# Design review: an antibody Fv against a phage DnaA C-terminal protein

The target is a protein from an uncultured Caudovirales phage, annotated as chromosomal replication initiator, DnaA C-terminal; the sequence may cover just one domain. The site is mostly helical, with a few loop residues.

Target sequence: MKSIFYKFYYTFKMRLPLEYYIMSNYEKNDSYSINVAKSVISQFDLKNRTRSQEVLMKRQYVMWFLRENTNLPLQKIGDLFGGFNHATIIWAINATNNSLKVKDKVFSYHTEEVKKMINQFINK

Starting Fv: VH: EVQLVESGGGLVQPGGSLRLSCATSGFTIGTHFMSWVRQAPGKGLVWIGEVNRFSSAVNYTPSLKDQFTISRDNAKNTLYLQMNSLRAEDTAVYYCTRRPLPFLLDDDDDESYWGQGTLVTVSS VL: DIQMTQSPSSLSASVGDRVTITCRASQDILNYLNWYQQKPGKAPKLLIYYASTLQSGVPSRFSGSGSGTDFTFTISSLQPEDIATYYCQQRFGPVRTFGQGTKLEIK

Computed backbone of the complex, before any changes:
Amino acid sequence: MKSIFYKFYYTFKMRLPLEYYIMSNYEKNDSYSINVAKSVISQFDLKNRTRSQEVLMKRQYVMWFLRENTNLPLQKIGDLFGGFNHATIIWAINATNNSLKVKDKVFSYHTEEVKKMINQFINK
Amino acid sequence: EVQLVESGGGLVQPGGSLRLSCATSGFTIGTHFMSWVRQAPGKGLVWIGEVNRFSSAVNYTPSLKDQFTISRDNAKNTLYLQMNSLRAEDTAVYYCTRRPLPFLLDDDDDESYWGQGTLVTVSS
Amino acid sequence: DIQMTQSPSSLSASVGDRVTITCRASQDILNYLNWYQQKPGKAPKLLIYYASTLQSGVPSRFSGSGSGTDFTFTISSLQPEDIATYYCQQRFGPVRTFGQGTKLEIK
């Protein structure tokens, strides 16, 4: 049994950490999606500045998810990952859009677990 | 099959109020961004506002914010537009629409669905 | 609010012609631009999202290009059923602003 699915199951049923509720006014409108992203960031250690393709692609997918599902400024998206700059967020969003458009197999392979975790929050 | 059906339009005098309904079927309304858009006769499309997925929070066109209220009843799969202090310039066809979520959800994620609209006429 | 300036406001072209419509944003919106088609008496229909991605089922004669502030919508070979008003819409800001529309007629 993958520990990710076990943690996902209990994270879905658990109350989100209190620090996620201290947000700016415009972040308040998107609090559920932001909290989903924070749970995924924690579960997969996505603040880790490794050169691992797995971590990079998972991080890019969650940055893209935040852009698609919130009205956060790009700077605020970067802050959720430990302070990535504006240009890095733009690159991540574009790389993800391109990979999704062409159904890139490497990207799909590395992001499948993150997508499944997000969809379980969305579809339940 | 996804369907959106607006109702509640009609003739109303200046200064009056009206509540529009958008009955939806074929999807869970709470898992999608839902919007109201209007079109005055012979004029272009004007975005009114959008209710976020998973919350009751709404973003509005600022000039319409004090006059219109968007709400959603997830148990009834229904979106509402409360319109107050109506004026002649509010005469329009009012559409409800579901924002596409491409590459995130299964099935027709890239589809944009619109109702057929309901006419509101504000005239003495 | 992000202003969307669409041009021309109307145009007339012959079947088979290449038709080009432009849309300019008042600020950088990346590729967060949609193109809609609205036939008389009908609700709008999404043709293109992310500036250049065709919606499922949309004929390949429709295309979009651009990023940042300048965007172009193209019909490569105009067909009689393409009579409509076309709108761009930005989705970058929290207020989803439409362009004013382009009415397309066939000579």

All structures and binding effects described here are computed predictions, not measurements. Numbering runs sequentially along each chain and follows no antibody scheme. Binder residues are always marked heavy or light, and unmarked residues belong to the target.

In the starting model, both chains converge on the stretch from R67 to N71. Heavy CDR2 reaches N29, D30, Y32 and I122, while heavy CDR3 covers W64 and F65. Each variant is built on, and compared with, the best design so far, called the parent.

## Heavy-chain contacts around I122

Heavy F54->N replaces a ring that rests against Y32 and I122. The prediction for this replacement is that binding is sharply down. The variant cannot be placed reliably on the target, so its contacts are unknown. A small polar amide is probably a poor substitute for phenylalanine against an aromatic ring and a branched hydrocarbon.

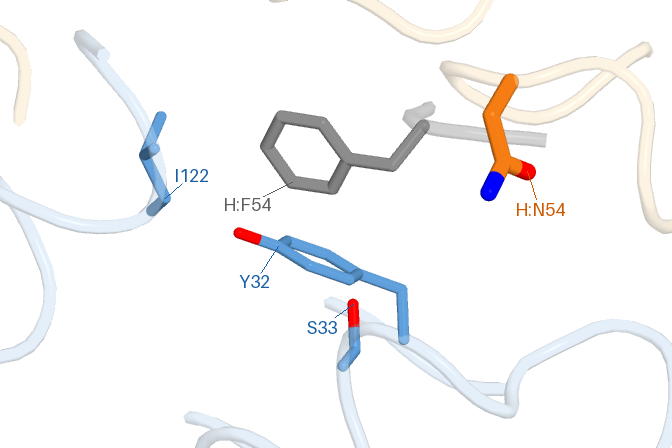
Heavy F54->N laid onto the parent's pose, with the old side chain gray, the new one orange, and target residues Y32, S33 and I122 blue. In every panel, a dashed line is a polar contact in that particular model; the discussion ignores those that don't recur across predictions.

Heavy R53->S comes with heavy L104->R. The old arginine hydrogen-bonds to N69, while the leucine lies against W64, F65 and I122 and bonds through its backbone to N119. Against the parent, predicted binding is equivalent. The serine only grazes S33 and N69, and the new arginine only grazes N123. Either the original contacts contribute little, or the replacements offset each other.

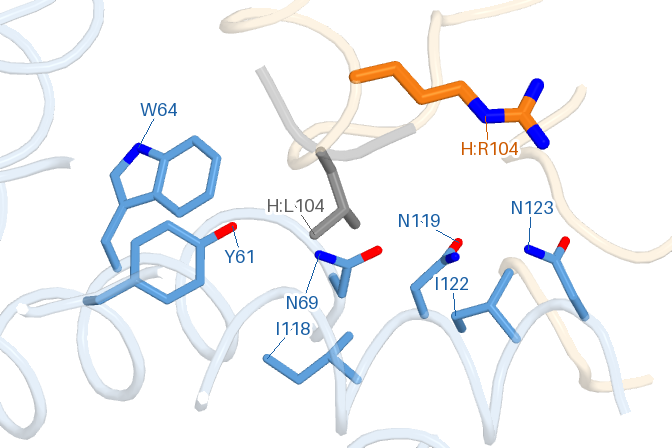
Heavy L104->R, with target residues including W64, N119, I122 and N123.

## Both chains around R67, E68 and N69

Light F92->Y adds a hydroxyl to a residue that leans on R67 and hydrogen-bonds to it through the backbone. This variant's computed binding is on par with the parent's. The backbone bond survives, but the packing on R67 and the bond from light Y32 to E68 disappear, while light T53 meets K101. These shifts may roughly cancel.

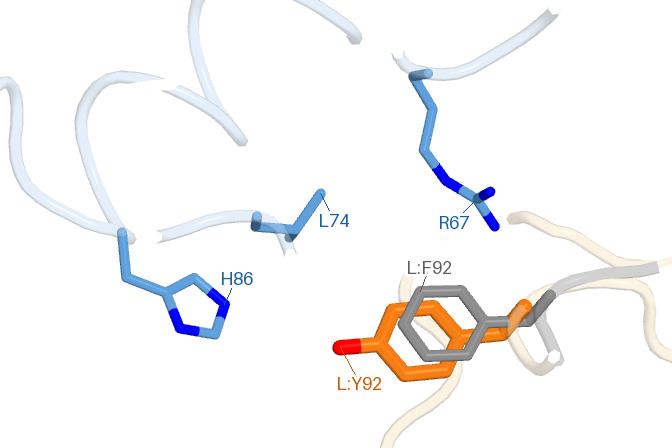
Light F92->Y, with target residues R67, L74 and H86.

Heavy A57->I enlarges a residue touching N29, and heavy R99->T shortens one that hydrogen-bonds to the E68 backbone. With this pair, predicted binding goes down, and the starting design remains the parent. No dependable pose emerges. Isoleucine may crowd N29, or threonine may fall short of E68, but the effects cannot be separated.

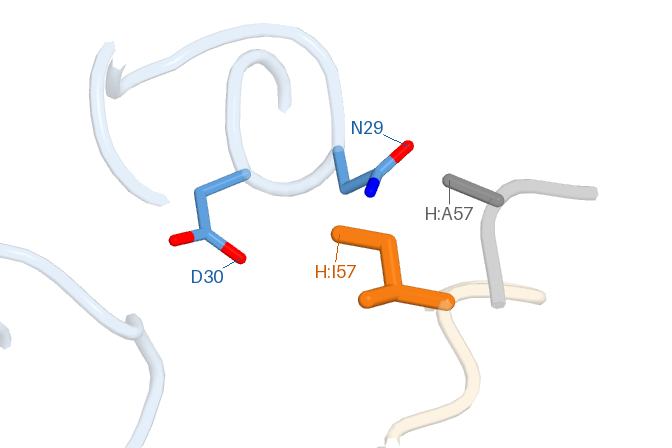
Heavy A57->I, with target residues N29 and D30.

Heavy N52->R changes a hydrogen-bond partner of D30, while heavy L104->S removes the leucine beside W64, F65, I122 and N119. Together they produce tighter modelled binding, and this variant becomes the parent. Heavy R52 forms a salt bridge with D30, and heavy S104 makes no lasting contact. Heavy N59 gains a hydrogen bond to N71, and light Y50 stops packing against E68. The new charge pair is a plausible source of the gain, though neither replacement is tested alone.

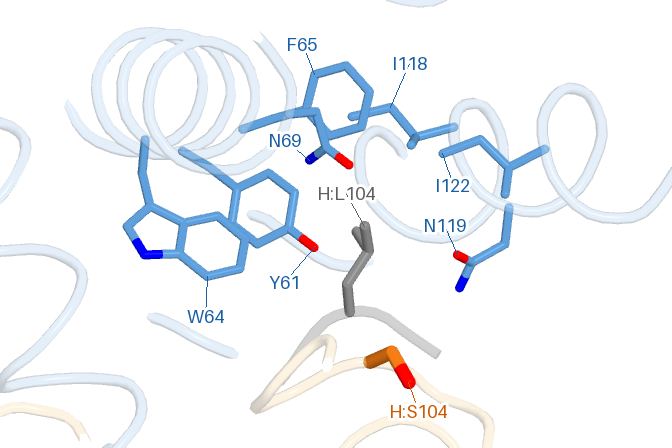
Heavy L104->S, with target residues including W64, F65, N119 and I122.

Heavy F33->Y puts a hydroxyl on the ring that sits against N69. The computed verdict is that binding is steeply down. The model settles on no trustworthy pose. Since the hydroxyl is the only difference, the likely explanation is that this spot lacks the room, or a suitable partner, for an added polar group.

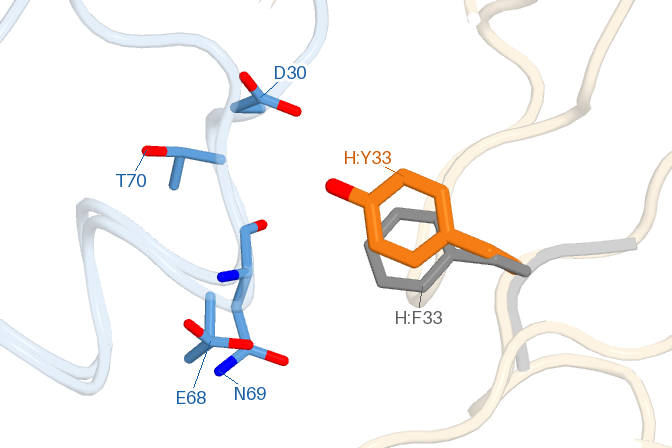
Heavy F33->Y, with target residues D30, E68, N69 and T70.

Light F92->Y is tried on the current parent, where the phenylalanine still has its packing and backbone bond with R67. Variant versus parent comes out equivalent in the prediction. Tyrosine keeps both interactions this time, which suggests that its hydroxyl neither helps nor obstructs. The replacement is not carried forward.

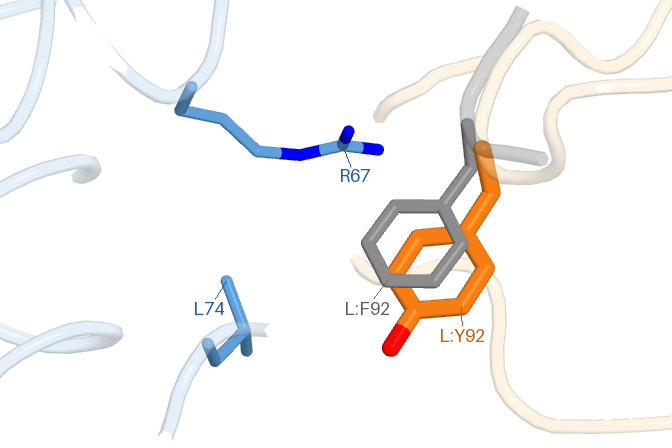
Light F92->Y, with target residues R67 and L74.

Light Y32->S is paired with light T53->E. The tyrosine lies against R67 and I93 and hydrogen-bonds to E68, whereas the threonine only brushes K101. This variant's predicted binding is far weaker than the parent's, and its placement is uncertain. Losing the tyrosine is the likelier cause, because serine has neither its surface nor its reach, but the glutamate may also contribute.

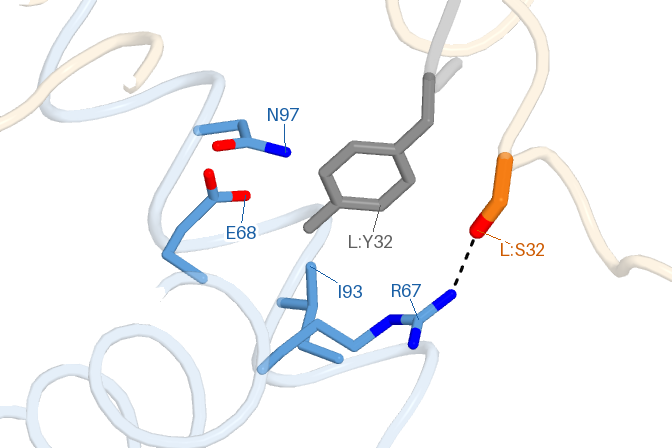
Light Y32->S, with target residues R67, E68, I93 and N97.

Heavy R52->N reverts the residue that pairs with D30, and heavy R99->Y replaces the one bonded to the E68 backbone. What follows is a large fall in modelled binding, with no reliable pose to inspect. Giving up the salt bridge probably costs something. However, the starting design docks with heavy N52, and both variants that replace heavy R99 lack a clear pose, so the tyrosine is also suspect.

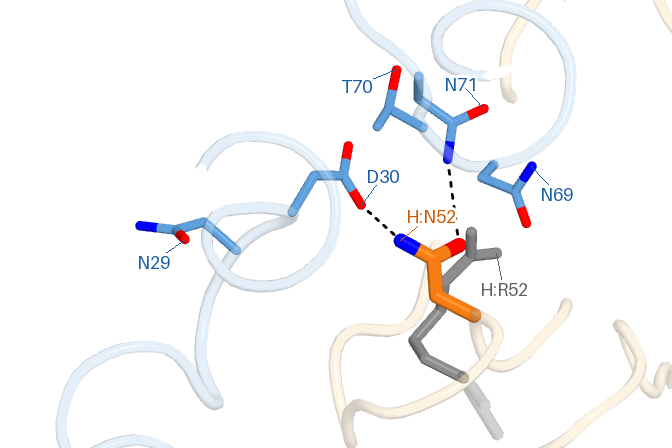
Heavy R52->N, with target residues N29, D30, N69, T70 and N71.

## The rim at K124, K101 and K115

Heavy G30->R and heavy D110->R alter positions with no persistent target contact. Compared with the parent, they produce much tighter predicted binding, and both are carried forward. Heavy R30 only skims K124, and heavy R110 still has no stable partner.

The contacts change mainly elsewhere in heavy CDR3. Heavy P102 settles against W64 and E68, heavy F103 trades L100 and K101 for F65, and heavy R99 loses its bond to E68. The benefit may therefore be indirect, through loop shape or overall charge, and it cannot be assigned to either arginine.

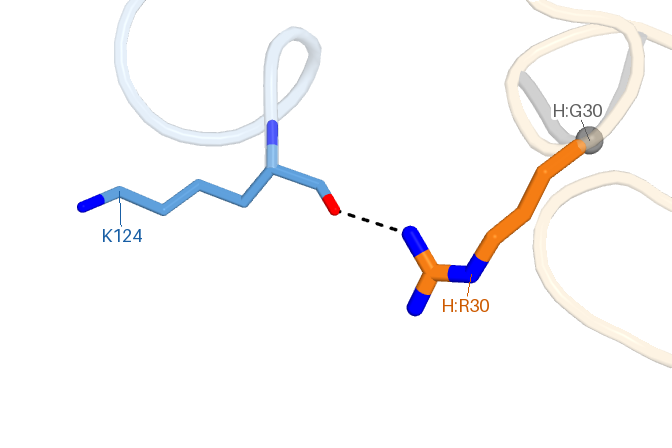
Heavy G30->R, with target residue K124.

Light S52->D places a negative charge where serine hydrogen-bonds to K101. The call from the model is that binding is far down. Yet the aspartate forms a salt bridge with K101, and light Y32 regains a bond to E68, so the contacts do not explain the loss. One possibility is that stripping water from the carboxylate costs more than the charge pair returns.

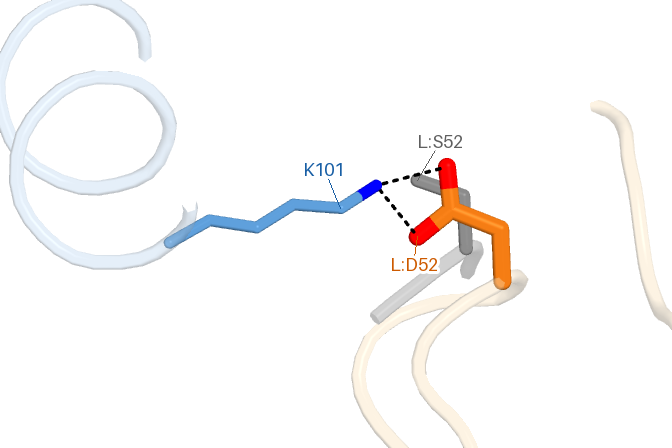
Light S52->D, with target residue K101.

Heavy L105->D is combined with light F92->Y. The leucine rests on N119 and bonds to it through the backbone, and the phenylalanine has its backbone bond to R67. Relative to the parent, computed binding is weaker. Heavy D105 leaves N119 for a salt bridge with K115, while light Y92 keeps its bond and packs against R67. Despite some gains elsewhere, heavy P102 loses W64 and E68, and heavy F103 loses F65. Since light F92->Y is neutral in earlier parents, the aspartate is the likelier cause, perhaps by pulling the loop out of position.

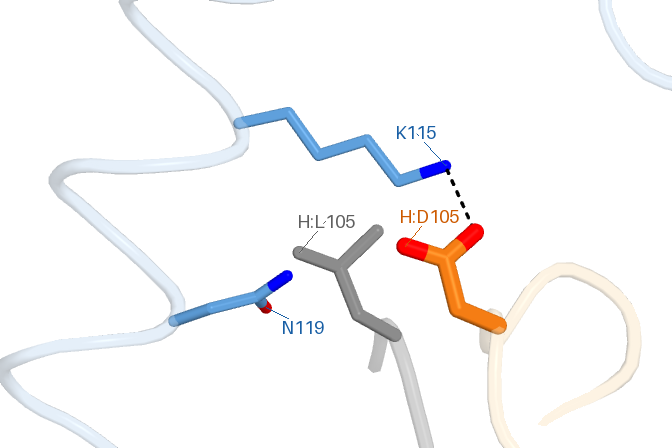
Heavy L105->D, with target residues K115 and N119.

## The heavy loops and the surface around F65

Heavy F103->D puts a carboxylate in place of a ring that touches W64, F65, N69, I118 and I122, at a position whose backbone bonds to N119. This variant's predicted binding is stronger than the parent's, and it becomes the new parent. Aspartate retains W64, F65 and the backbone bond, and adds a hydrogen bond to N69. Heavy R99 and light Y32 both recover their bonds to E68. The added polar interactions appear to outweigh the lost hydrophobic surface.

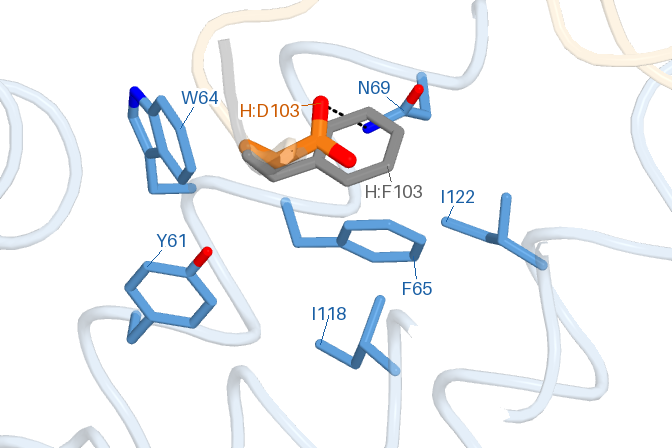
Heavy F103->D, with target residues including W64, F65, N69 and I122.

Heavy F33->H and heavy A57->M change the residues lying against N69 and N29, respectively. With these replacements, expected binding drops a long way. Histidine still meets N69, methionine reaches both N29 and N71, and heavy R30 and heavy R52 gain contacts. However, heavy D103 loses F65 and its bonds to N69 and N119, which may matter more. The earlier result for heavy F33->Y casts suspicion on the histidine, but enlarging heavy A57 also features in an earlier loss.

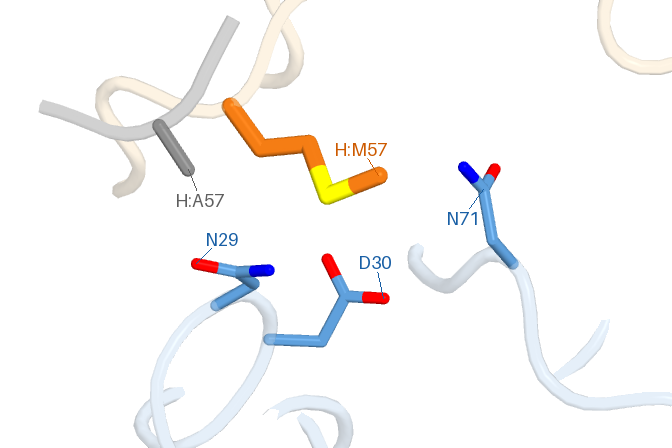
Heavy A57->M, with target residues N29, D30 and N71.

Heavy R30->P and heavy L101->I replace residues with only glancing contacts, the arginine with Y32 and K124 and the leucine with N69. The pair produces looser predicted binding than the parent. Neither new residue holds a steady contact. Heavy D103 bonds to Y61 and gives up F65, N69 and N119, suggesting that one or both of the original residues help position heavy CDR3.

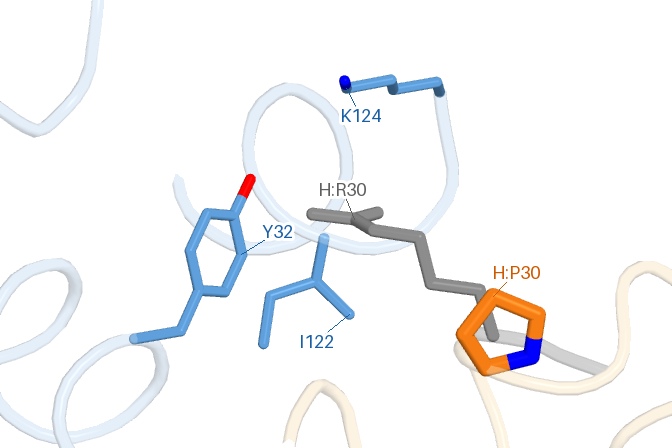
Heavy R30->P, with target residues Y32, I122 and K124.

Heavy D107->E adds a methylene to a side chain that has no sustained contact with the target. The prediction here is that binding is down. The glutamate makes no stable contact either, but heavy D103 again turns to Y61 at the expense of F65, N69 and N119. Because the charge is unchanged, altered loop geometry is the likely reason.

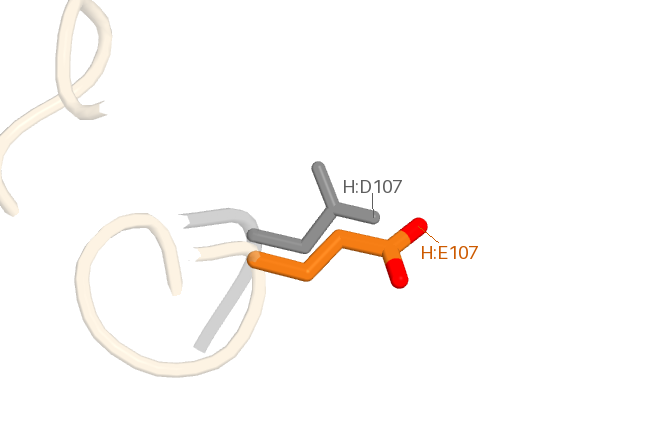
Heavy D107->E, with no target residue near enough to be drawn.

## The whole interface

The best design overall is the heavy F103->D variant, which also carries heavy G30->R, heavy N52->R, heavy L104->S and heavy D110->R. Its light chain is unchanged. Its predicted binding is far better than that of the starting design, and its interface is modelled with confidence.

Final Fv: VH: EVQLVESGGGLVQPGGSLRLSCATSGFTIRTHFMSWVRQAPGKGLVWIGEVRRFSSAVNYTPSLKDQFTISRDNAKNTLYLQMNSLRAEDTAVYYCTRRPLPDSLDDDDRESYWGQGTLVTVSS VL: DIQMTQSPSSLSASVGDRVTITCRASQDILNYLNWYQQKPGKAPKLLIYYASTLQSGVPSRFSGSGSGTDFTFTISSLQPEDIATYYCQQRFGPVRTFGQGTKLEIK

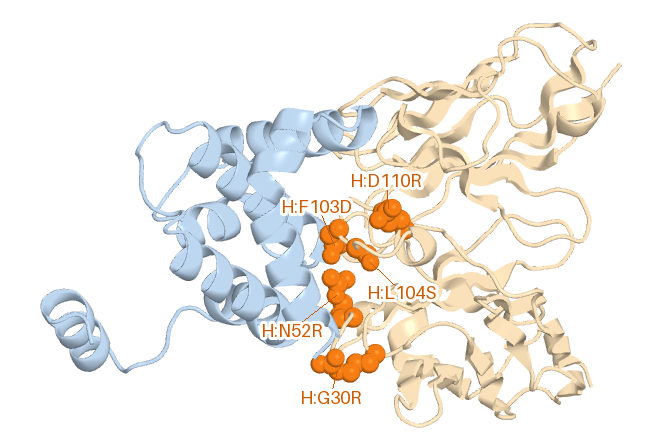
The final complex, with the target pale blue, the binder pale orange, and side chains that differ from the start shown as orange spheres.

The predictions favor a polar center flanked by aromatic side chains. At the center, E68 pairs with light R91 and takes hydrogen bonds from light Y32 and, at its backbone, heavy R99. N69 bonds to heavy D103 and heavy R53, although the latter appears replaceable in the starting design. Phenylalanine is favored at heavy 33, against N69, and at heavy 54, against Y32 and I122. Paired replacements give less direct support for arginine at heavy 52 opposite D30, arginine at heavy 99, tyrosine at light 32 and a small residue at heavy 57.

The models also favor a heavy CDR3 that holds heavy P102 against W64 and E68, heavy D103 against F65 and N69, and heavy L105 against N119. Arginines at heavy 30 and heavy 110 are favored as a pair despite little direct contact. Heavy 104 need not be hydrophobic, and light 92 accepts phenylalanine or tyrosine.

The predictions argue against adding acidic residues merely to pair with K101 or K115, since those salt bridges form in variants whose computed binding is weaker. They also disfavor replacements that draw heavy D103 away from F65, N69 and N119, even conservative ones at positions that make no steady contact with the target.